# Antibody variants against a Bradyrhizobium cupredoxin-like protein

The target is the EfeO-type cupredoxin-like domain-containing protein from Bradyrhizobium: MLVELVRKMIVAGGSLGMLLIATQVQAGGPNEICLTYANGQFDPKEPTVPADAPLTIRVKNMESKAIEFESETLKIEKVIAANSEAVLNVRAMKSGRYEFYNDFNEKARGFVNVQ

The starting antibody Fv, numbered sequentially along each chain, is: VH: EVQLVESGGGLVQPGGSLRLSCAASRHAFSDWVMNWVRQAPGKGLEWVGEINTKANSGTTHYAESVKGRFTISRDDSKNSLYLQMNSLKTEDTAVYYCARAKQDTIKGVLFRHGLDPWGQGTTVTVSS VL: DIVMTQTPLSLSVTPGQPASISCKSSQSVLHSNGTNYLNWVLQKPGQSPQRLIYEASNRFSGVPDRFSGSGSGTDFTLKISRVEAEDVGVYYCMQGYSLITFGQGTKLEIK

Structure prediction before any mutation:
């Protein structure tokens, strides 16, 4: 079905009469956040996400040494090797401010703001 | 804050058995690779063994000095680590620490960045 | 098993003077990704061991900058630029490349 729709659109000269159904398929969506760790800091430091929805946290370690993404309140303790990435799944959270940090450099901290 | 507490140490005769417990108070114990480390009186640290997460089959490894006599197990529902010690020898006299390894797994192989946290230790004395 | 050998096994230092501890492994602890799985651990008198250095050269948070680690592969060094009274204890190197093994320990004393 979907493959046939795409073929017919291509044959008709590339004008995609895509259904007015706004496809809400987005990489990363509002329930996913991406954090980078570089120069001893997380970026962004205080991302905001909606309450009562499952959360995916993608953490990219840009440094040439391991870090540990740690949050007592999000219940995460994950070592991330040098130049590597982790994907962390968190069940739906209530409104609140949820601290995280690098346990190998405890001065590097941030918050997930759940609203 | 105290994150790991060992218990079950005591006096036992050679050839005897003893079971040590290690209680964790942290939320992520089921994700921890756990270790036992011992220290004989006046001696250095000696690794005893490890147990992987149940997600990685709970695989155990042991130092040659204890292999076949000691068994490490875990109960993630109780946040607890155990060391069953059988056929005890006077050389097993030591303070026994539990400790969490900060680990990577790279292509299915476990690597360790160190041990943290450590418990406070429990003393085992094997003497006639 | 990877054997870890520390030298010296005992060190007596005047406060304010430097100290240096060598650790050698019987096999390389360097992964092909560039990571040395070599750690330094301190056990102060009457205490449980505590973390000091990871990946040969990286201080954990709260470790004074007078501590520095160096080396790669099989040869590693821990240096204290100016020894203080609180540095008394036993220093262990520890490899995590293939299971865990410790060096014999180096006892640091103040004279």
């Amino acid at each position: 079905m979907l493959v046939e729709l795409v073929r017919k659109m291509i044959v008709a000269g590339g004008s995609l009469g895509m259904l007015l159904i706004a496809t809400q398929v987005q990489a990363g969506g509002p329930n996913e956040i991406c954090l980078t760790y570089a120069n001893g800091q997380f970026d962004p430091k205080e991302p905001t996400v909606p309450a009562d929805a499952p959360l995916t946290i993608r953490v990219k370690n840009m440094e040439s040494k391991a870090i540990e993404f740690e949050s007592e309140t999000l219940k995460i303790e994950k070592v991330i090797a040098a130049n590597s990435e982790a994907v962390l799944n968190v069940r739906a959270m209530k409104s609140g401010r949820y601290e995280f940090y690098n346990d190998f450099n405890e001065k590097a901290r941030g918050f997930v703001n759940v609203q | 804050e105290v994150q790991l507490v060992e218990s079950g140490g005591g006096l036992v005769q050679p050839g005897g058995s003893l079971r040590l417990s290690c209680a964790a108070s942290r939320h992520a114990f089921s994700d921890w690779v756990m270790n036992w480390v011992r220290q004989a009186p006046g001696k250095g640290l000696e690794w005893v063994g490890e147990i992987n997460t149940k997600a990685n089959s709970g695989t155990t490894h042991y130092a040659e000095s204890v292999k076949g006599r000691f068994t490490i197990s875990r109960d993630d529902s109780k946040n607890s680590l155990y060391l069953q010690m059988n056929s005890l020898k006077t050389e097993d006299t030591a303070v026994y620490y539990c400790a969490r390894a900060k680990q990577d797994t790279i292509k299915g192989v476990l690597f360790r960045h160190g041990l943290d946290p450590w418990g406070q230790g429990t003393t085992v004395t094997v003497s006639s | 098993d990877i054997v870890m050998t520390q030298t010296p096994l005992s060190l007596s230092v005047t406060p304010g003077q430097p100290a240096s501890i060598s650790c050698k492994s019987s096999q390389s602890v360097l992964h092909s990704n560039g990571t040395n799985y070599l750690n330094w651990v301190l056990q102060k008198p009457g205490q449980s061991p505590q973390r000091l250095i990871y990946e040969a050269s990286n201080r954990f948070s709260g470790v004074p900058d007078r501590f520095s680690g160096s080396g790669s592969g099989t040869d590693f060094t821990l240096k204290i630029s100016r020894v203080e009274a609180e540095d008394v204890g036993v220093y262990y190197c520890m490899q995590g490349y293939s299971l865990i093994t410790f060096g014999q320990g180096t006892k640091l004393e103040i004279k």

Every structure and effect described here is predicted by computation, not measured.

## 1. What does light Y54→E do?

The modelled interaction gets much weaker than that of the starting design, which remains the template. This framework tyrosine rests against target F104, and with glutamate the complex cannot be placed reliably. Exchanging an aromatic ring for a negative charge probably suits neither that phenylalanine nor the acidic surface around it.

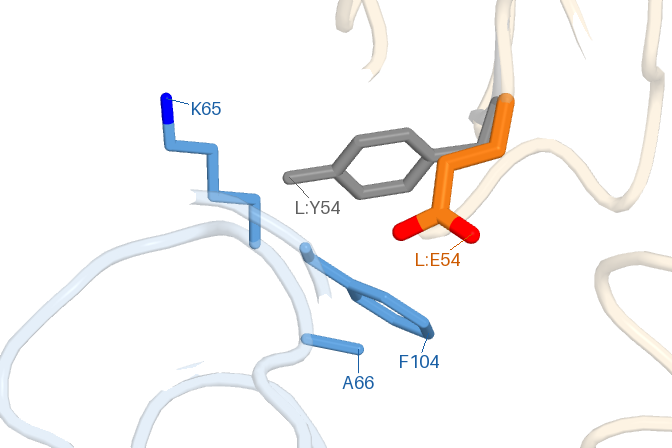
Light Y54→E is overlaid on the earlier pose near target K65, A66 and F104, with the old side chain gray, the new one orange and target residues blue. Only one of the repeated predictions is pictured each time, with dashes for its possible hydrogen bonds; the text counts only contacts that most of the models share.

## 2. How does heavy R26→F fare?

The modelled interface deteriorates sharply, and the mutation is dropped. In CDR-H1, the arginine forms salt bridges with target E70, E72 and E77. Phenylalanine has no charge to offer this acidic cluster, a likely reason for the loss, though the variant's pose is too uncertain to interpret.

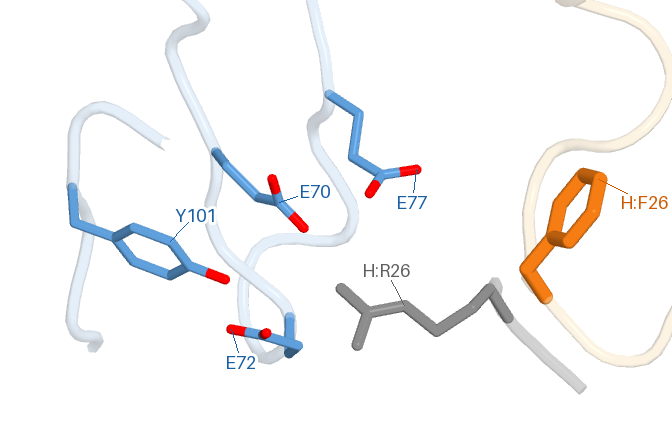
Heavy R26→F is shown with target E70, E72, E77 and Y101.

## 3. What happens with heavy A28→T?

The modelled interaction is essentially unchanged, so alanine stays. This CDR-H1 residue lies against target E77 as alanine and against target K75 as threonine. One small contact seems to be worth about as much as the other.

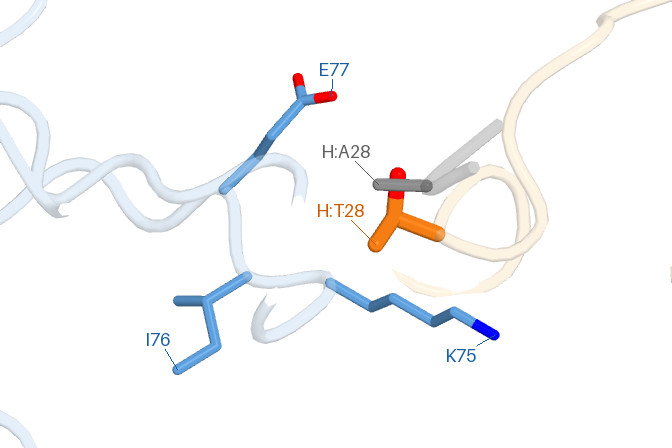
Heavy A28→T appears beside target K75, I76 and E77.

## 4. What is the effect of heavy H27→W?

The modelled interface improves, and this variant becomes the template. The CDR-H1 histidine packs against target E72 and K75, whereas tryptophan covers target K75 and I76. Its larger ring plausibly buries more nonpolar surface along this strand, where even lysine offers a hydrocarbon stem.

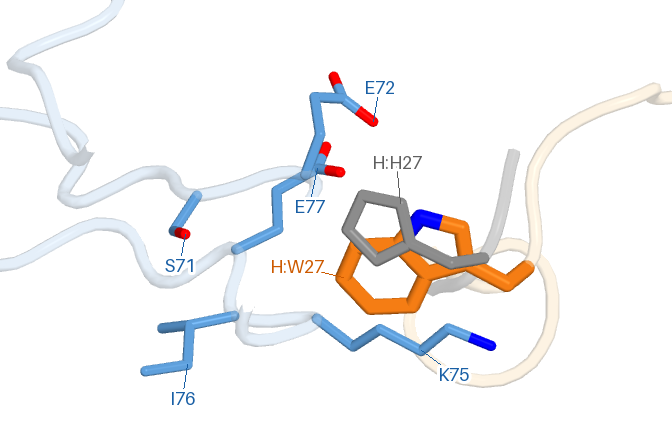
Heavy H27→W is drawn with target S71, E72, K75, I76 and E77.

## 5. What comes of heavy D104→V?

With valine the modelled interaction gets stronger, and the mutation is kept. The CDR-H3 aspartate only grazes target A81, while valine settles against target V79 and A81. A small hydrophobic side chain probably suits this nonpolar patch better than a carboxylate, which is costly to remove from water.

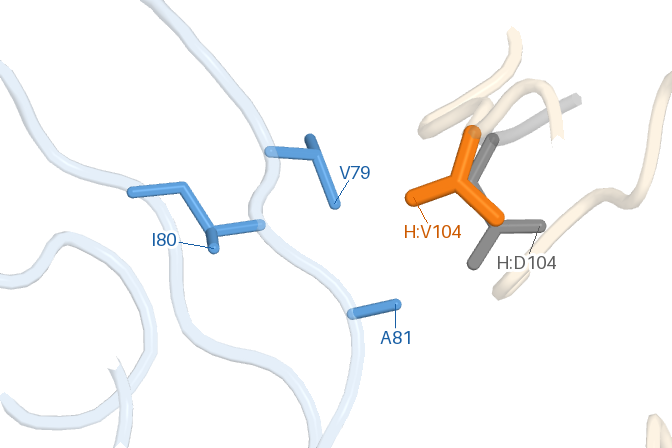
Heavy D104→V is shown near target V79, I80 and A81.

## 6. How does the design respond to heavy R26→P?

The modelled interaction gets far weaker, so the template keeps arginine. Proline makes no consistent contact with the target, and the salt bridges to target E70, E72 and E77 disappear. Heavy W27 picks up a contact with target E77, apparently too little to compensate.

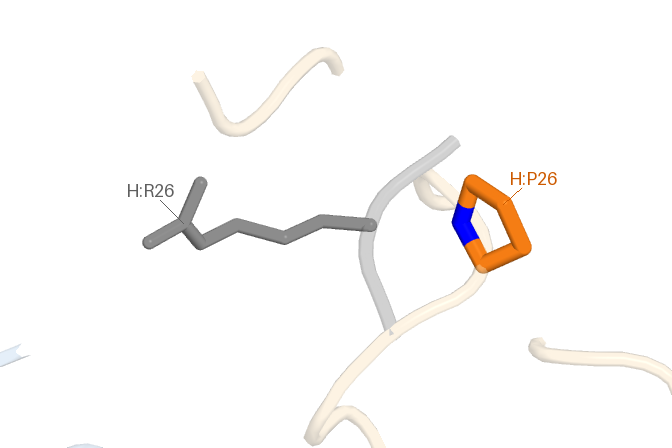
Heavy R26→P is shown with the earlier binder overlaid on the new pose.

## 7. What does heavy H113→L change?

It improves the modelled interface and is carried forward. In CDR-H3, histidine lies against target A66, while leucine meets target V79, on the patch that heavy V104 also touches. Elsewhere, light Y54 gains packing with target A66, and light E55 loses its packing with target K65. Fuller hydrophobic coverage of target V79 may account for the gain.

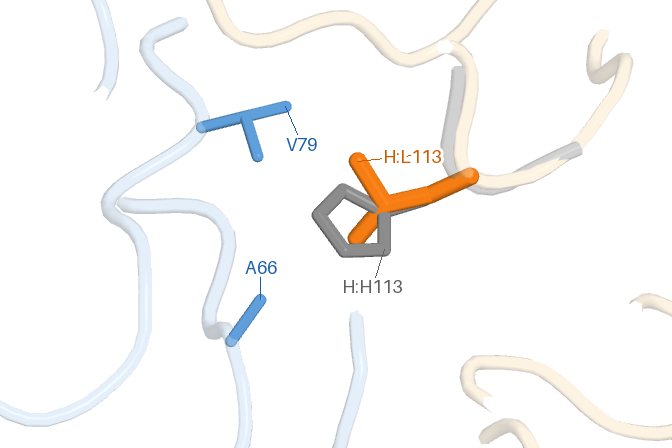
Heavy H113→L appears with target A66 and V79, the earlier binder overlaid on the new pose.

## 8. What follows from heavy W27→F?

The modelled interface deteriorates greatly, and tryptophan is retained. In this template it spans target K75, I76 and E77, whereas phenylalanine only brushes target E77. Heavy W32 gains a contact with target V79, but heavy R26 loses its salt bridges to target E70, E72 and E77. That neighbouring loss may matter more than the smaller ring itself.

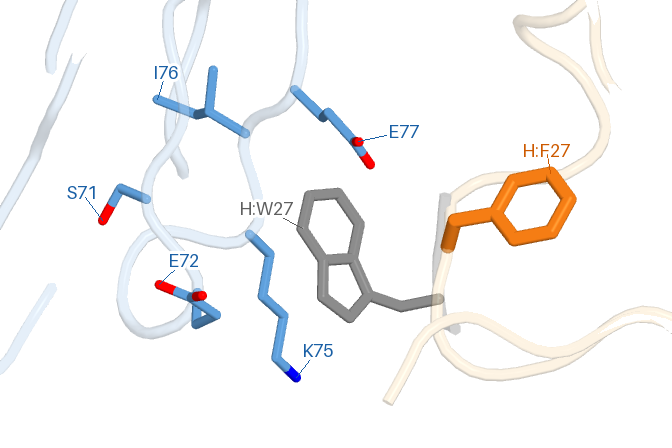
Heavy W27→F is drawn beside target S71, E72, K75, I76 and E77.

## 9. How does heavy R26→G compare with the template?

The modelled interaction is much weaker, and glycine is set aside. With no side chain, it forms no lasting contact in place of the salt bridges. Heavy W27 also comes away from target K75 and I76, and heavy A28 from target E77. Phenylalanine, proline and glycine differ widely in shape, so their shared lack of a long, positively charged side chain is the likeliest explanation.

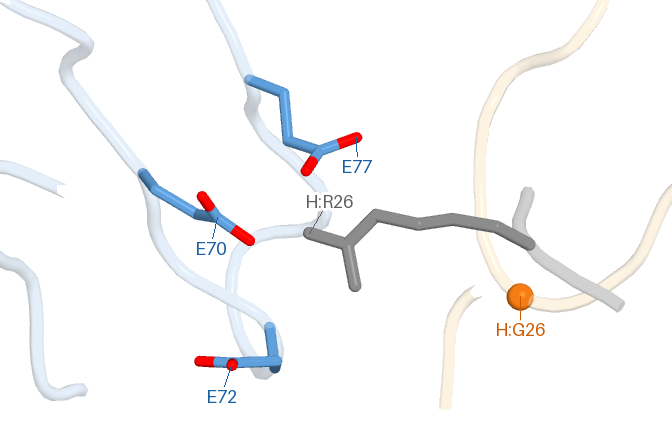
Heavy R26→G is shown with target E70, E72 and E77.

## 10. What results from light E55→D?

The modelled interaction gets weaker, leaving the template as it is. The CDR-L2 glutamate hydrogen-bonds to the backbone of target A66, while aspartate merely skims target S64 and K65. The charge is the same, so the shorter side chain probably lacks the reach for that bond.

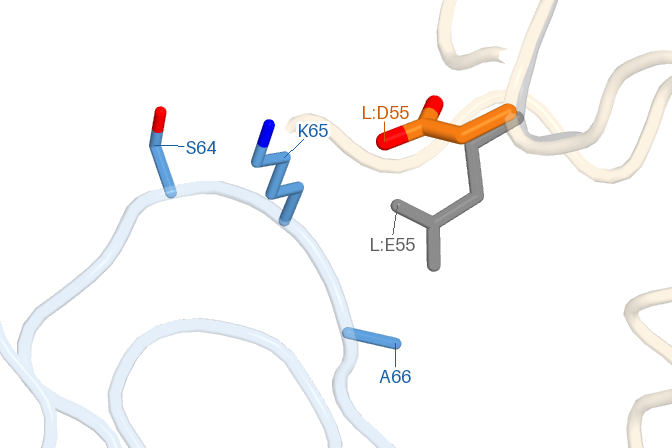
Light E55→D appears near target S64, K65 and A66.

## 11. What does heavy R100→H do?

The modelled interface holds about level, and the mutation is not adopted. The CDR-H3 arginine forms salt bridges with target E68 and E77, whereas histidine hardly reaches target E77. Unlike those of heavy R26, these bridges seem to bring little net benefit.

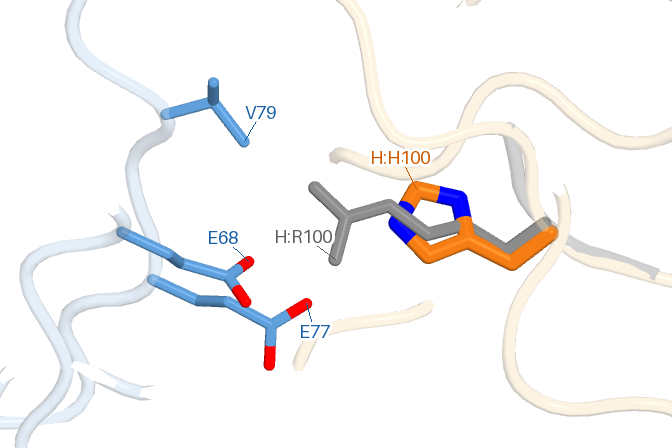
Heavy R100→H is drawn with target E68, E77 and V79.

## 12. How does heavy R100→N fare?

The modelled interaction gets stronger, and asparagine enters the template. It gives up the salt bridges to target E68 and E77, keeping only a faint contact with the latter. Meanwhile heavy K102 gains a bridge to target E77 and loses one to target D103. A smaller neighbour may let that lysine settle better, but asparagine's own contacts do not explain its advantage over histidine.

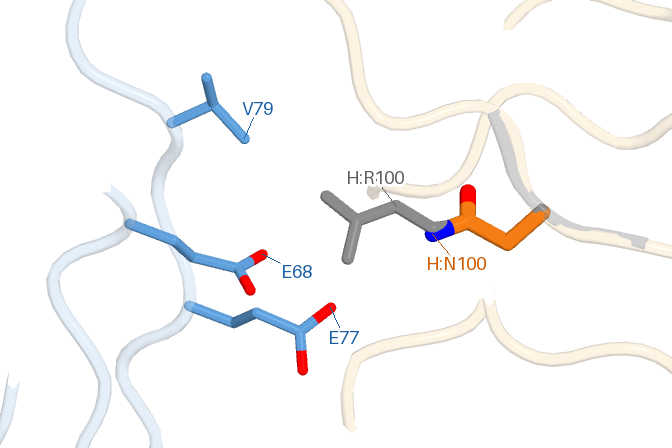
Heavy R100→N is shown beside target E68, E77 and V79.

## 13. What happens with heavy W27→F on the current template?

The modelled interaction stays about the same, and tryptophan remains. Phenylalanine preserves the packing against target K75 and I76 and also meets target E72 and E77, while heavy R26 keeps its salt bridges. This template differs from that of trial 8 only by heavy R100→N, so tolerance of the smaller ring appears to depend on its surroundings.

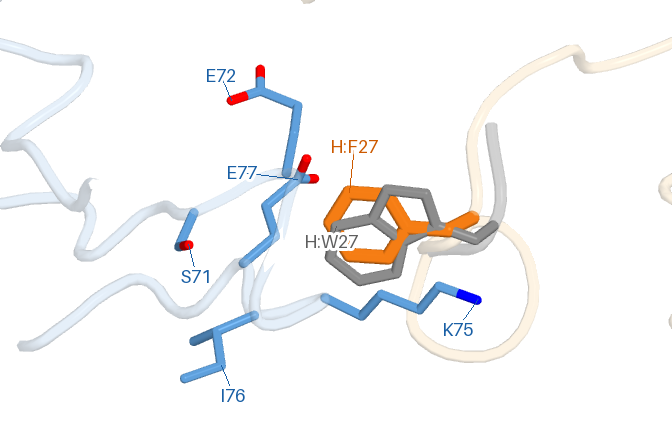
Heavy W27→F appears with target S71, E72, K75, I76 and E77.

## 14. What is the effect of heavy W27→D?

The modelled interface deteriorates, so aspartate is not kept. It forms a salt bridge with target K75 in place of tryptophan's packing against target K75 and I76, and heavy R26 gains packing with target E72. An exposed charge pair is probably worth less than a broad ring here, especially with target glutamates close by.

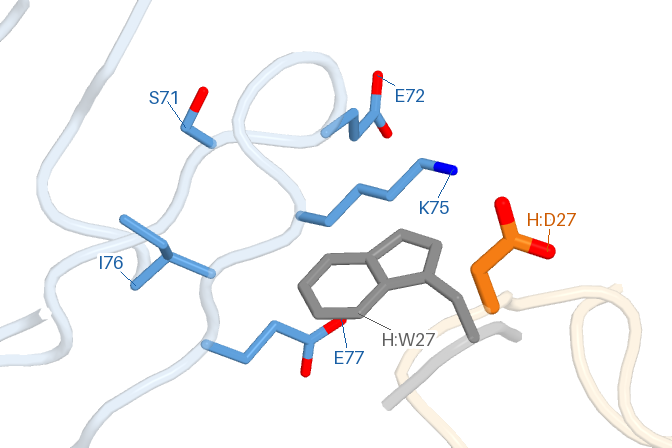
Heavy W27→D is drawn near target S71, E72, K75, I76 and E77.

## 15. What comes of heavy A28→S?

There is no clear change in the modelled interface, and the template keeps alanine. Serine still lies against target E77 and adds a hydrogen bond to it, but heavy K102 loses its salbridge-forming contact with that same glutamate. The gain and the loss may cancel.

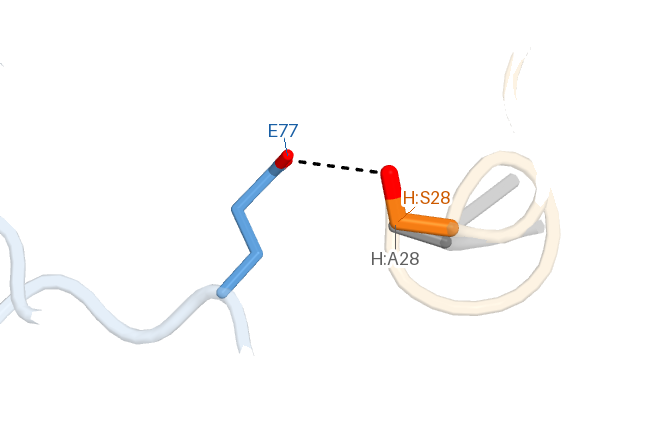
Heavy A28→S is shown next to target E77.

## Which design ranks highest?

The variant from trial 12, carrying heavy H27→W/R100→N/D104→V/H113→L, ranks highest. Its modelled interaction is far stronger than the starting design's, and its interface is predicted with confidence.

Its sequence is: VH: EVQLVESGGGLVQPGGSLRLSCAASRWAFSDWVMNWVRQAPGKGLEWVGEINTKANSGTTHYAESVKGRFTISRDDSKNSLYLQMNSLKTEDTAVYYCANAKQVTIKGVLFRLGLDPWGQGTTVTVSS VL: DIVMTQTPLSLSVTPGQPASISCKSSQSVLHSNGTNYLNWVLQKPGQSPQRLIYEASNRFSGVPDRFSGSGSGTDFTLKISRVEAEDVGVYYCMQGYSLITFGQGTKLEIK

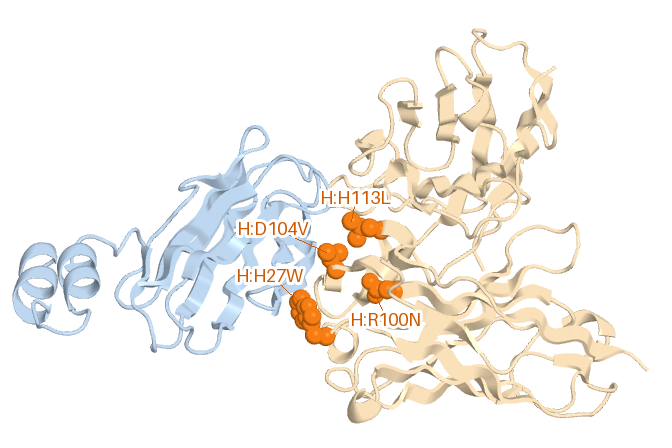
The whole final complex shows the target in pale blue and the binder in pale orange, with side chains that differ from the start as orange spheres.

## What does this target want from a binder?

The predictions favor well-placed positive charge against this acidic surface. Heavy R26, bridging to target E70, E72 and E77, tolerates none of the replacements tried. Heavy K102 pairs with target E68 and E77, and light R51 with target D103, though neither is varied. Charge is not needed everywhere: at heavy 100, asparagine ranks above arginine.

They also favor an aromatic ring at heavy 27 over target K75 and I76, most dependably tryptophan, and aliphatic side chains at heavy 104 and 113 around target V79. In the light chain they prefer tyrosine at 54, against target F104 and A66, and glutamate at 55, long enough to reach the backbone of target A66. Heavy 28 accepts alanine, serine or threonine about equally.

The choices to avoid, by these predictions, are removing heavy R26, shortening light E55, and placing acidic side chains at the packing positions heavy 27, heavy 104 and light 54.